A phenylalanine on one of the target's helices lies at the centre of the site considered here, with hydrophobic neighbours beside it and charged residues around the rim. The target is a RelE/ParE family toxin of a type II toxin-antitoxin system from Bacteroidota, and the binder is a 117-residue nanobody, numbered sequentially along its chain. All structures are computed, and the effect of each substitution is inferred from a prediction of the interface, without measurement.

The target sequence is: MRYKLIIQPEVFEDIQQGIDWYNSRQKGLGKRFFNAVQHEYKTLRVNPGFQVRYDEVKCLPVKKFPYMIHYYINEESKTVVIMGVINTYLNPSIWEKRTGKIN

The starting nanobody is: QVQLQESGGGLVQAGGSLRLSCKASGITLSTYLITWYRQAPGKERELVALIYPEGQIITVDSVKGRFTISRDNVQNTVYLEMNNLKPEDTAVYYCNAWNLDTDPEYWGQGTQVTVSS

Structure prediction before any mutation:
């Protein structure tokens, strides 16, 4: 079973910032970071897990990078909604605003 | 048979402009994530810019403000408009198309860009 991915607008800025940061550390690392994120998207299309609560935000580590993909699953539409690609060491309150409680 | 054909490369003086094209046959580019890469001799291939099917664009910091990626769905072509070119932009530029839903990936053969001082 495959899920459709929907990438929220804020995520493109997350990826942009990650690419630029890793390129500033070493040429070619931005590409490796981008490819690692894309690899995790493939995993989410096939096996995103289960949505226990309607408002649960799930996390998937990006292999070899200190980043987490934040997402939730809409089972009715068979859609995984990507909400963030966020550095593991960032202040939790920052991502809480983005993933906030939906009313 | 899917083919991506890059064109528009060449020799240009520093400060000049070029427009690269990636024209596809066998696929509809608007459903693909299109990425421009470049590779200088002896260097690792690096990201330059990309455009998602939904139209969202990422441009790496080293070329932001100078390079612009765009898509023409009628011509089934993605462009890389390169302005204020510098010698360090000298590389072979590659177009990559990747369908996030079905997972096929295609590469063009590359087009040479040479920026002389």
């Amino acid at each position: 079973m495959r899920y459709k991915l929907i990438i929220q607008p804020e995520v493109f800025e997350d990826i942009q910032q990650g690419i630029d940061w890793y390129n500033s550390r070493q040429k070619g690392l931005g590409k490796r970071f981008f490819n690692a994120v894309q690899h995790e998207y493939k995993t989410l299309r096939v096996n995103p897990g289960f949505q226990v609560r309607y408002d649960e935000v799930k996390c998937l580590p990006v292999k070899k990078f200190p980043y987490m993909i934040h997402y939730y699953i809409n089972e009715e539409s068979k859609t995984v909604v990507i909400m963030g690609v966020i550095n593991t060491y960032l202040n939790p309150s920052i991502w809480e605003k983005r993933t906030g409680k939906i009313n | 048979q899917v083919q991506l054909q890059e064109s528009g490369g060449g020799l240009v003086q520093a400060g000049g402009s070029l427009r690269l094209s990636c024209k596809a046959s066998g696929i509809t580019l608007s459903t693909y994530l299109i990425t421009w890469y470049r590779q200088a001799p002896g260097k690792e291939r690096e990201l330059v810019a990309l455009i998602y099917p939904e139209g969202q664009i990422i441009t790496v910091d080293s070329v932001k403000g100078r390079f612009t990626i765009s898509r023409d769905n009628v011509q089934n072509t993605v462009y890389l408009e390169m302005n204020n070119l510098k010698p360090e932009d000298t590389a072979v530029y590659y177009c990559n198309a990747w369908n996030l839903d079905t997972d096929p990936e295609y590469w063009g053969q590359g087009t040479q860009v040479t920026v002389s001082s």

That phenylalanine, Phe34, is met by the binder's Leu33 in CDR1, Leu47 in the framework and Leu50 in CDR2. Further along CDR2, Tyr52 and Gln56 lie against the target's Phe12, and Ile58 against its Ile15 and Gln16. CDR3 reaches the target's Gln38, Lys42 and Arg45, while the framework forms salt bridges to its Asp20, Lys27 and Arg32. Each mutant is made from, and compared with, the best design so far, called the working design.

The interaction made by the T35M and L100Y mutant is predicted to lose a great deal of strength against the starting design. Thr35 in CDR1 only grazes the target's Phe34, and Leu100 in CDR3 hydrogen-bonds through its backbone to the target's Arg45. Both replacements are bulkier, but the mutant cannot be placed reliably, so neither can be singled out.

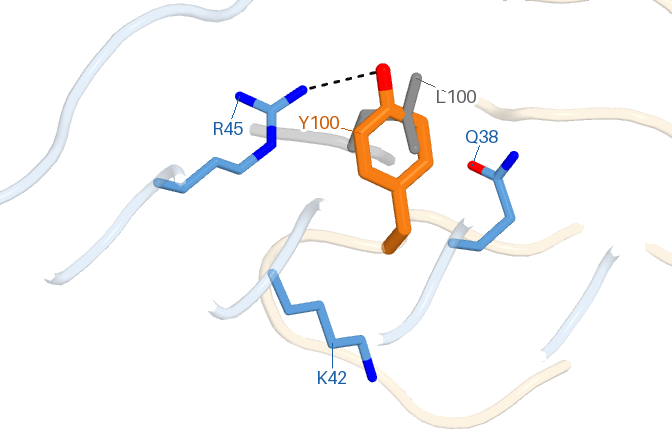
L100Y is shown with the target's Gln38, Lys42 and Arg45, with the old side chain gray, the new one orange and target residues blue, as in all close-ups. In every panel, a dashed line is a polar contact in that particular model; the text counts only contacts that most of the models share.

According to the model, L50I with L100Y strengthens the interface. Ile50 keeps the leucine's contact with Phe34. Tyr100 trades the backbone hydrogen bond for packing against the target's strand residues Leu5 and Ile7 and against Arg45, while the binder's Asp103 stops packing against Lys42. A broad ring plausibly suits this largely nonpolar patch, and its success here casts suspicion on Met35 in the previous mutant. Both substitutions enter the working design.

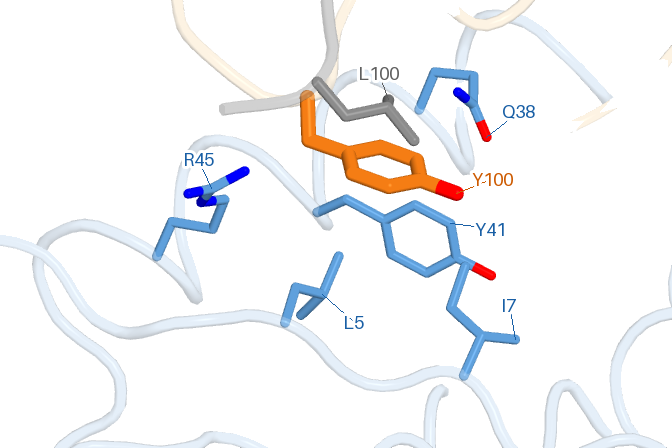
L100Y is shown with the target's Leu5, Ile7, Gln38, Tyr41 and Arg45.

Modelled in complex with the target, the T59R and Y100F mutant is seemingly a much weaker binder. Arg59 in CDR2 preserves the backbone hydrogen bond to the target's Gln16. Phe100, lacking only the hydroxyl, leaves Leu5, Ile7 and Arg45 for the target's Tyr41. Either this shift or the added positive charge could be responsible.

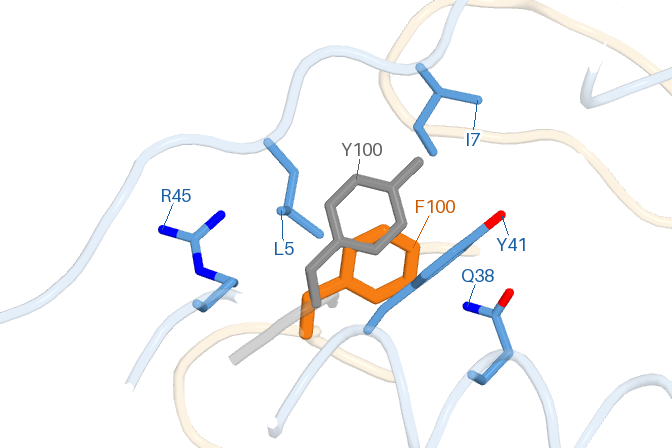
Y100F is shown with the target's Leu5, Ile7, Tyr41 and Arg45.

Once I50L and Y52E are made, the binder is expected to grip the target far more loosely, and no dependable complex emerges. Leucine at position 50 already sat against Phe34 in the starting design. The likelier cause is therefore Glu52, which puts a carboxylate where an aromatic ring met the target's Phe12.

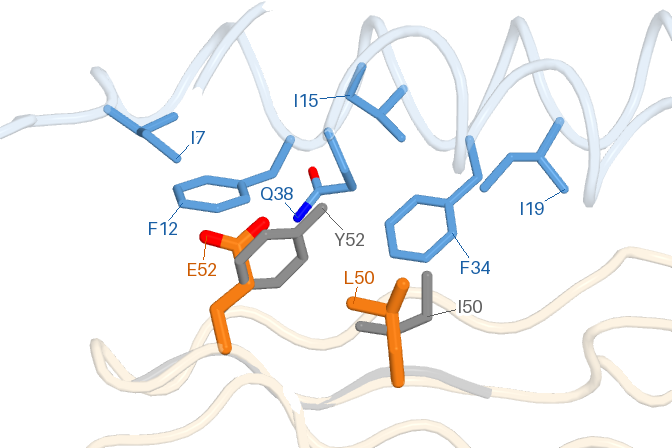
Y52E and I50L, laid onto the earlier design's pose, are shown with the target's Ile7, Phe12 and Phe34.

With L33R and W98L, predicted binding drops sharply and the binder's position becomes uncertain. Leu33 had covered part of Phe34, and Trp98 in CDR3 had rested against Gln38 and Lys42. Arginine is presumably costly to bury beside a phenyl ring, although the loss of the indole may also contribute.

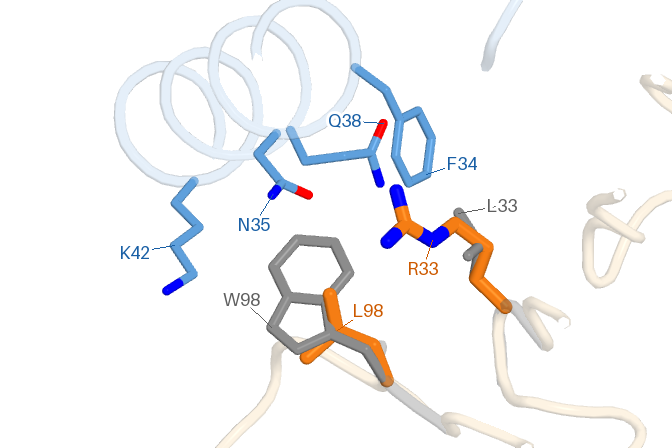
L33R and W98L, laid onto the earlier design's pose, are shown with the target's Phe34, Gln38 and Lys42.

Assessed in silico, Q56S with T59S looks like a step down. Ser56 still touches Phe12, and Ser59 keeps the backbone hydrogen bond to Gln16. The binder's Glu54 also reaches Phe12, while its Lys43 approaches the like-charged Lys27 of the target. That repulsion, or the smaller surface of the serines, may account for the decline.

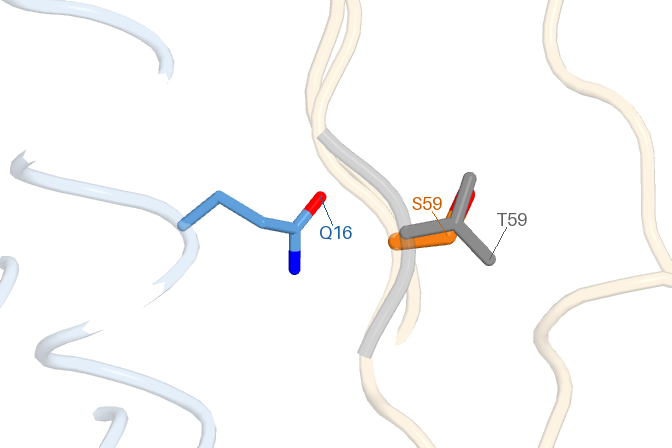
T59S is shown with the target's Gln16.

The interaction made by the I57H and T59N mutant also loses predicted strength against the working design. His57 in CDR2 merely brushes Gln16, as the isoleucine did, and Asn59 retains the backbone bond. The contacts do not explain the result, though both substitutions remove β-branched residues, which favor an extended backbone.

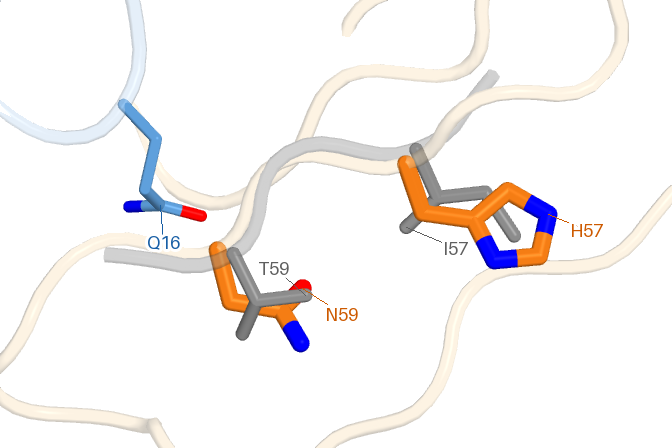
T59N and I57H are shown with the target's Gln16.

The model indicates that I58R with T102S greatly weakens the interface, leaving no credible binding arrangement. Ile58 had nestled against Ile15 and Gln16 on the target's helix, whereas Thr102 in CDR3 only skimmed Arg2 and Lys42. A long, charged side chain in place of the isoleucine seems the more disruptive change.

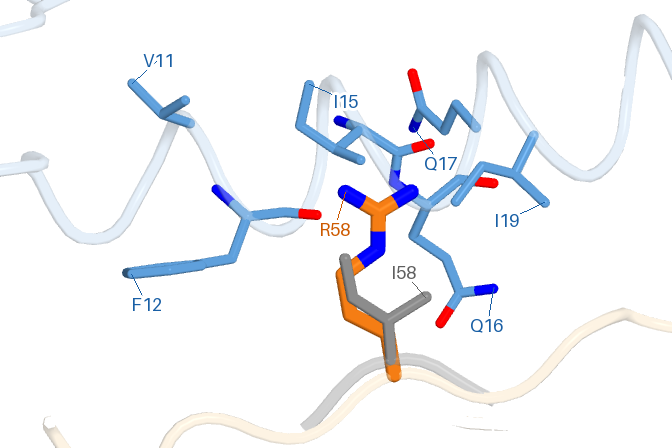
I58R, laid onto the earlier design's pose, is shown with the target's Phe12, Ile15, Gln16 and Ile19.

In the computed complex, the I58L and T59Y mutant appears to be a weaker binder. Leu58 keeps Ile15 and Gln16 and adds Phe12, and Tyr59 maintains the backbone bond. The binder's Glu54 gains contact with Phe12, while its Asp61 no longer presses against the target's Asp20. The added contacts bring no net benefit, perhaps because side-chain shape matters along this helix.

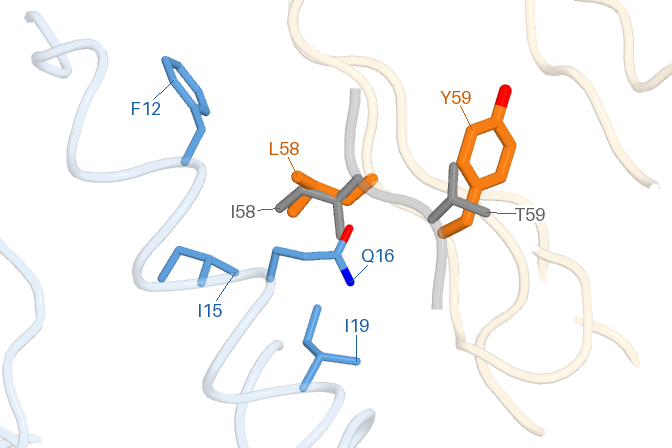
I58L and T59Y are shown with the target's Phe12, Ile15, Gln16 and Ile19.

With T59I and W98I in place, the binder is predicted to grip the target more tightly than the working design does. Ile59 makes the same backbone bond to Gln16, while Ile98 gives up the tryptophan's contacts with Gln38 and Lys42 and finds no lasting partner. These contacts offer no explanation. Isoleucine may steady the backbone at 59, or a smaller residue at 98 may let CDR3 settle. Both substitutions are carried forward, and in the new working design Tyr100 adds a backbone hydrogen bond to Arg45 and Ile58 also reaches the target's Ile19.

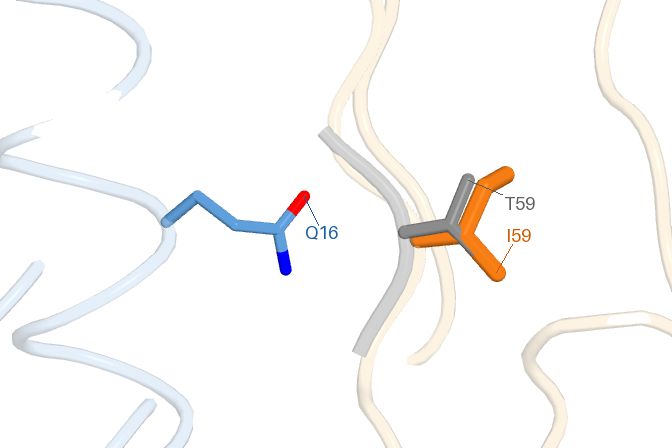
T59I is shown with the target's Gln16.

For I50F with Y52H, modelled binding falls steeply. Phe50 spans Phe12 and Phe34, His52 stays against Phe12, and Tyr100 gains a hydrogen bond to Gln38, but the binder's Leu33 loses Phe34. The larger ring at 50 may crowd this cluster, and the smaller, more polar histidine may cover Phe12 less well.

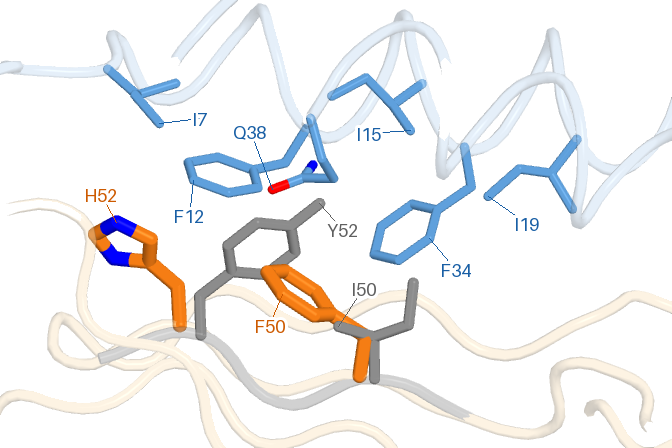
Y52H and I50F are shown with the target's Phe12, Phe34 and Gln38.

Evaluated computationally, I57P with Y100I looks like a large setback. Pro57 remains marginal to Gln16, although proline could strain CDR2. Ile100 holds the backbone bond to Arg45 but loses the ring's packing against Leu5, Ile7 and Arg45, and the binder's Leu47 leaves Phe34. New contacts, from Tyr52 to Ile7 and from the Asp101 backbone to the target's Arg2, apparently do not compensate.

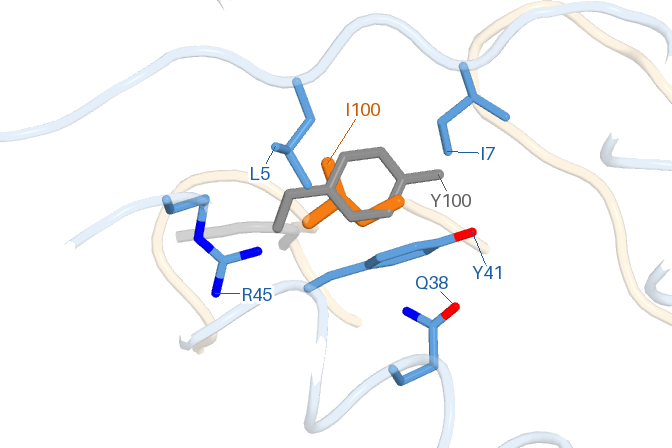
Y100I is shown with the target's Leu5, Ile7 and Arg45.

The interaction made by the Y52R and Q56G mutant is computed to be far weaker than that of the working design, and its geometry is unresolved. Both original side chains lay against Phe12. Replacing one with a charge and removing the other probably deprives that ring of its cover.

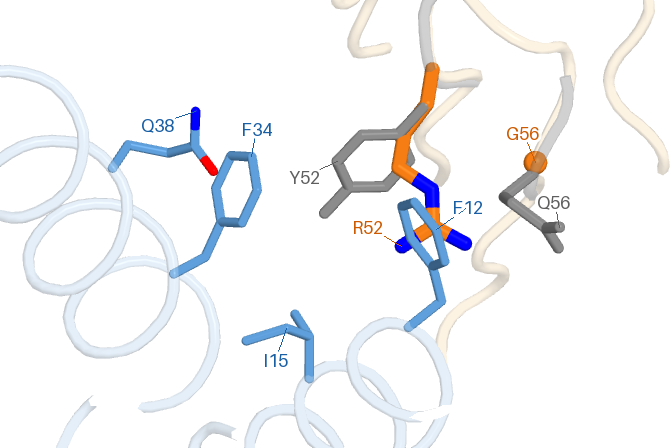
Y52R and Q56G, laid onto the earlier design's pose, are shown with the target's Phe12, Ile15 and Phe34.

The model finds that I58R with Y100F severely weakens the interface, and it cannot settle on a complex. Arginine replaces the isoleucine that met Ile15, Gln16 and Ile19, and phenylalanine replaces the tyrosine over Leu5, Ile7 and Arg45. Each has already appeared in a much poorer mutant, so both remain suspect.

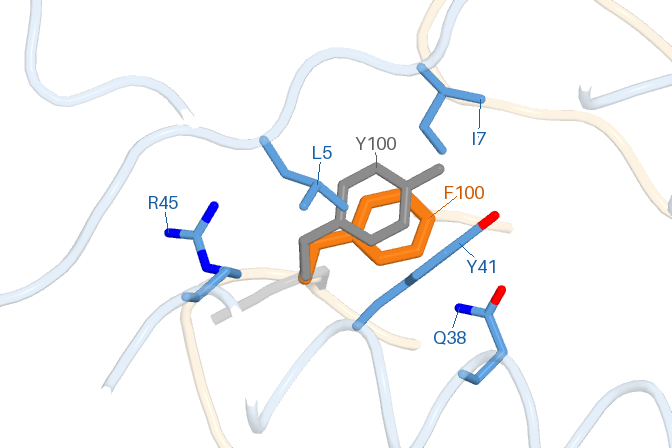
Y100F, laid onto the earlier design's pose, is shown with the target's Leu5, Ile7, Tyr41 and Arg45.

Modelled with the target, the Y52K and I58N mutant seems a far weaker binder, and it docks differently. Lys52 leaves Phe12 to form a salt bridge with the target's Glu40, hydrogen-bond to its Thr43 and lie against its Thr43 and Phe50. Asn58 likewise moves to the target's Phe50. Making both positions polar appears to remove the hydrophobic anchorage of the original pose.

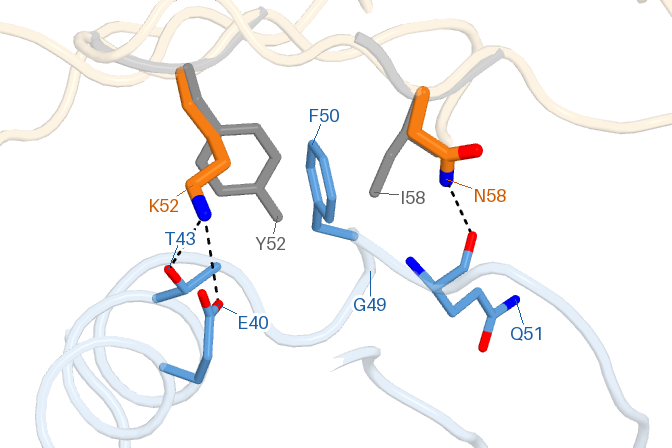
Y52K and I58N are shown with the target's Glu40, Thr43 and Phe50, with the old binder laid onto the new pose.

Once Y52V and D101A are introduced, the predicted grip on the target is much looser. Val52 still touches Phe12, though it has less surface to offer. Ala101 in CDR3 cannot form the aspartate's salt bridge to Arg45 and only just reaches Arg2 and Arg45. The missing charge pair is a plausible cause, but is not separated from the missing ring.

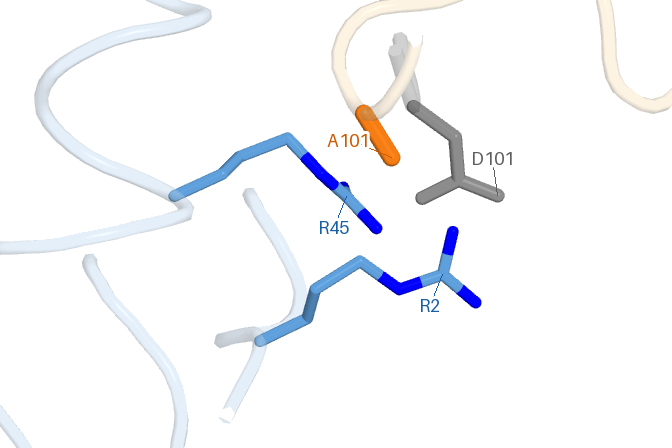
D101A is shown with the target's Arg2 and Arg45.

With I58L and I59T, binding drops markedly in the model. Leu58 meets the same Ile15, Gln16 and Ile19, and Thr59 keeps the backbone bond, so the contacts leave the loss unexplained. The result is consistent with a preference for isoleucine at one or both positions.

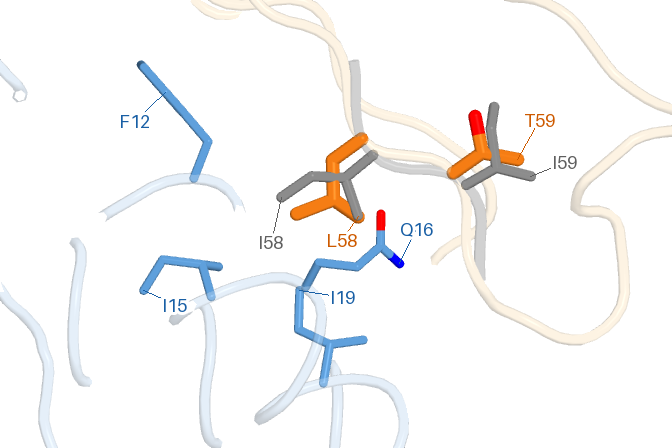
I58L and I59T are shown with the target's Phe12, Ile15, Gln16 and Ile19.

Checked in silico, Y52Q with D101Y looks like a substantial downgrade, and no trustworthy structure results. Gln52 sets an amide in place of the ring beside Phe12, and Tyr101 removes the negative charge that paired with Arg45. Either loss could unseat the binder.

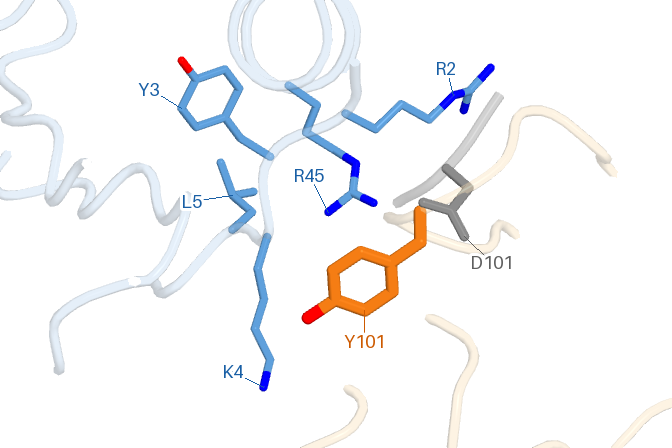
D101Y, laid onto the earlier design's pose, is shown with the target's Arg2, Leu5 and Arg45.

The interaction made by the I50A and T102N mutant loses much of its predicted strength. Ala50 still reaches Phe34, and Asn102, like the threonine, has no stable contact. The binder's Leu33 now meets Gln38, its Tyr52 hydrogen-bonds to that residue, and its Tyr37 hydrogen-bonds to the target's Asn35. These shifts suggest rearrangement around a space that alanine leaves unfilled.

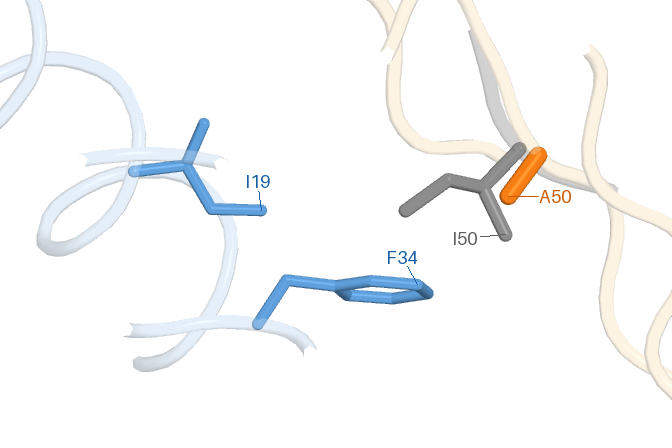
I50A is shown with the target's Ile19 and Phe34.

The best design overall carries L50I, T59I, W98I and L100Y. It is predicted to bind far better than the starting nanobody, although its modelled interface is only moderately confident.

Its sequence is: QVQLQESGGGLVQAGGSLRLSCKASGITLSTYLITWYRQAPGKERELVAIIYPEGQIIIVDSVKGRFTISRDNVQNTVYLEMNNLKPEDTAVYYCNAINYDTDPEYWGQGTQVTVSS

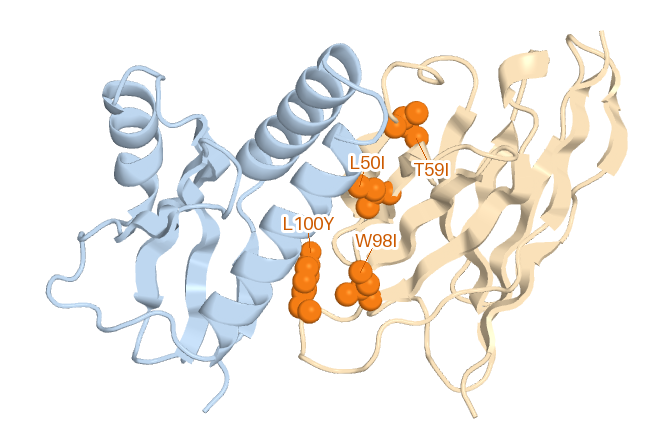
The whole final complex is shown with the target pale blue, the binder pale orange and the side chains that differ from the start as orange spheres.

Because substitutions come in pairs, preferences at single positions remain inferences. The predictions favor a binder that covers the target's Phe34 with medium-sized aliphatic side chains at 33, 47 and 50, meets Phe12 with Tyr52 and Gln56, and sets Ile58 against Ile15, Gln16 and Ile19. In CDR3 they favor Tyr100 across Leu5, Ile7 and Arg45, with Asp101 supplying the countercharge to Arg45. Position 59 bonds to Gln16 through its backbone and does best as isoleucine, alongside Ile98, which needs no target contact. At the rim, the binder's Glu44 and Lys64 retain salt bridges to the target's Arg32 and Asp20, though neither position is varied.

The predictions disfavor charge at 33, 52 or 58, any of the tested replacements for the tyrosines at 52 and 100, a much larger or smaller residue at 50, removal of the acid at 101 and, more tentatively, methionine at 35. Additional contacts count for little in these models when they come at the expense of a close hydrophobic fit.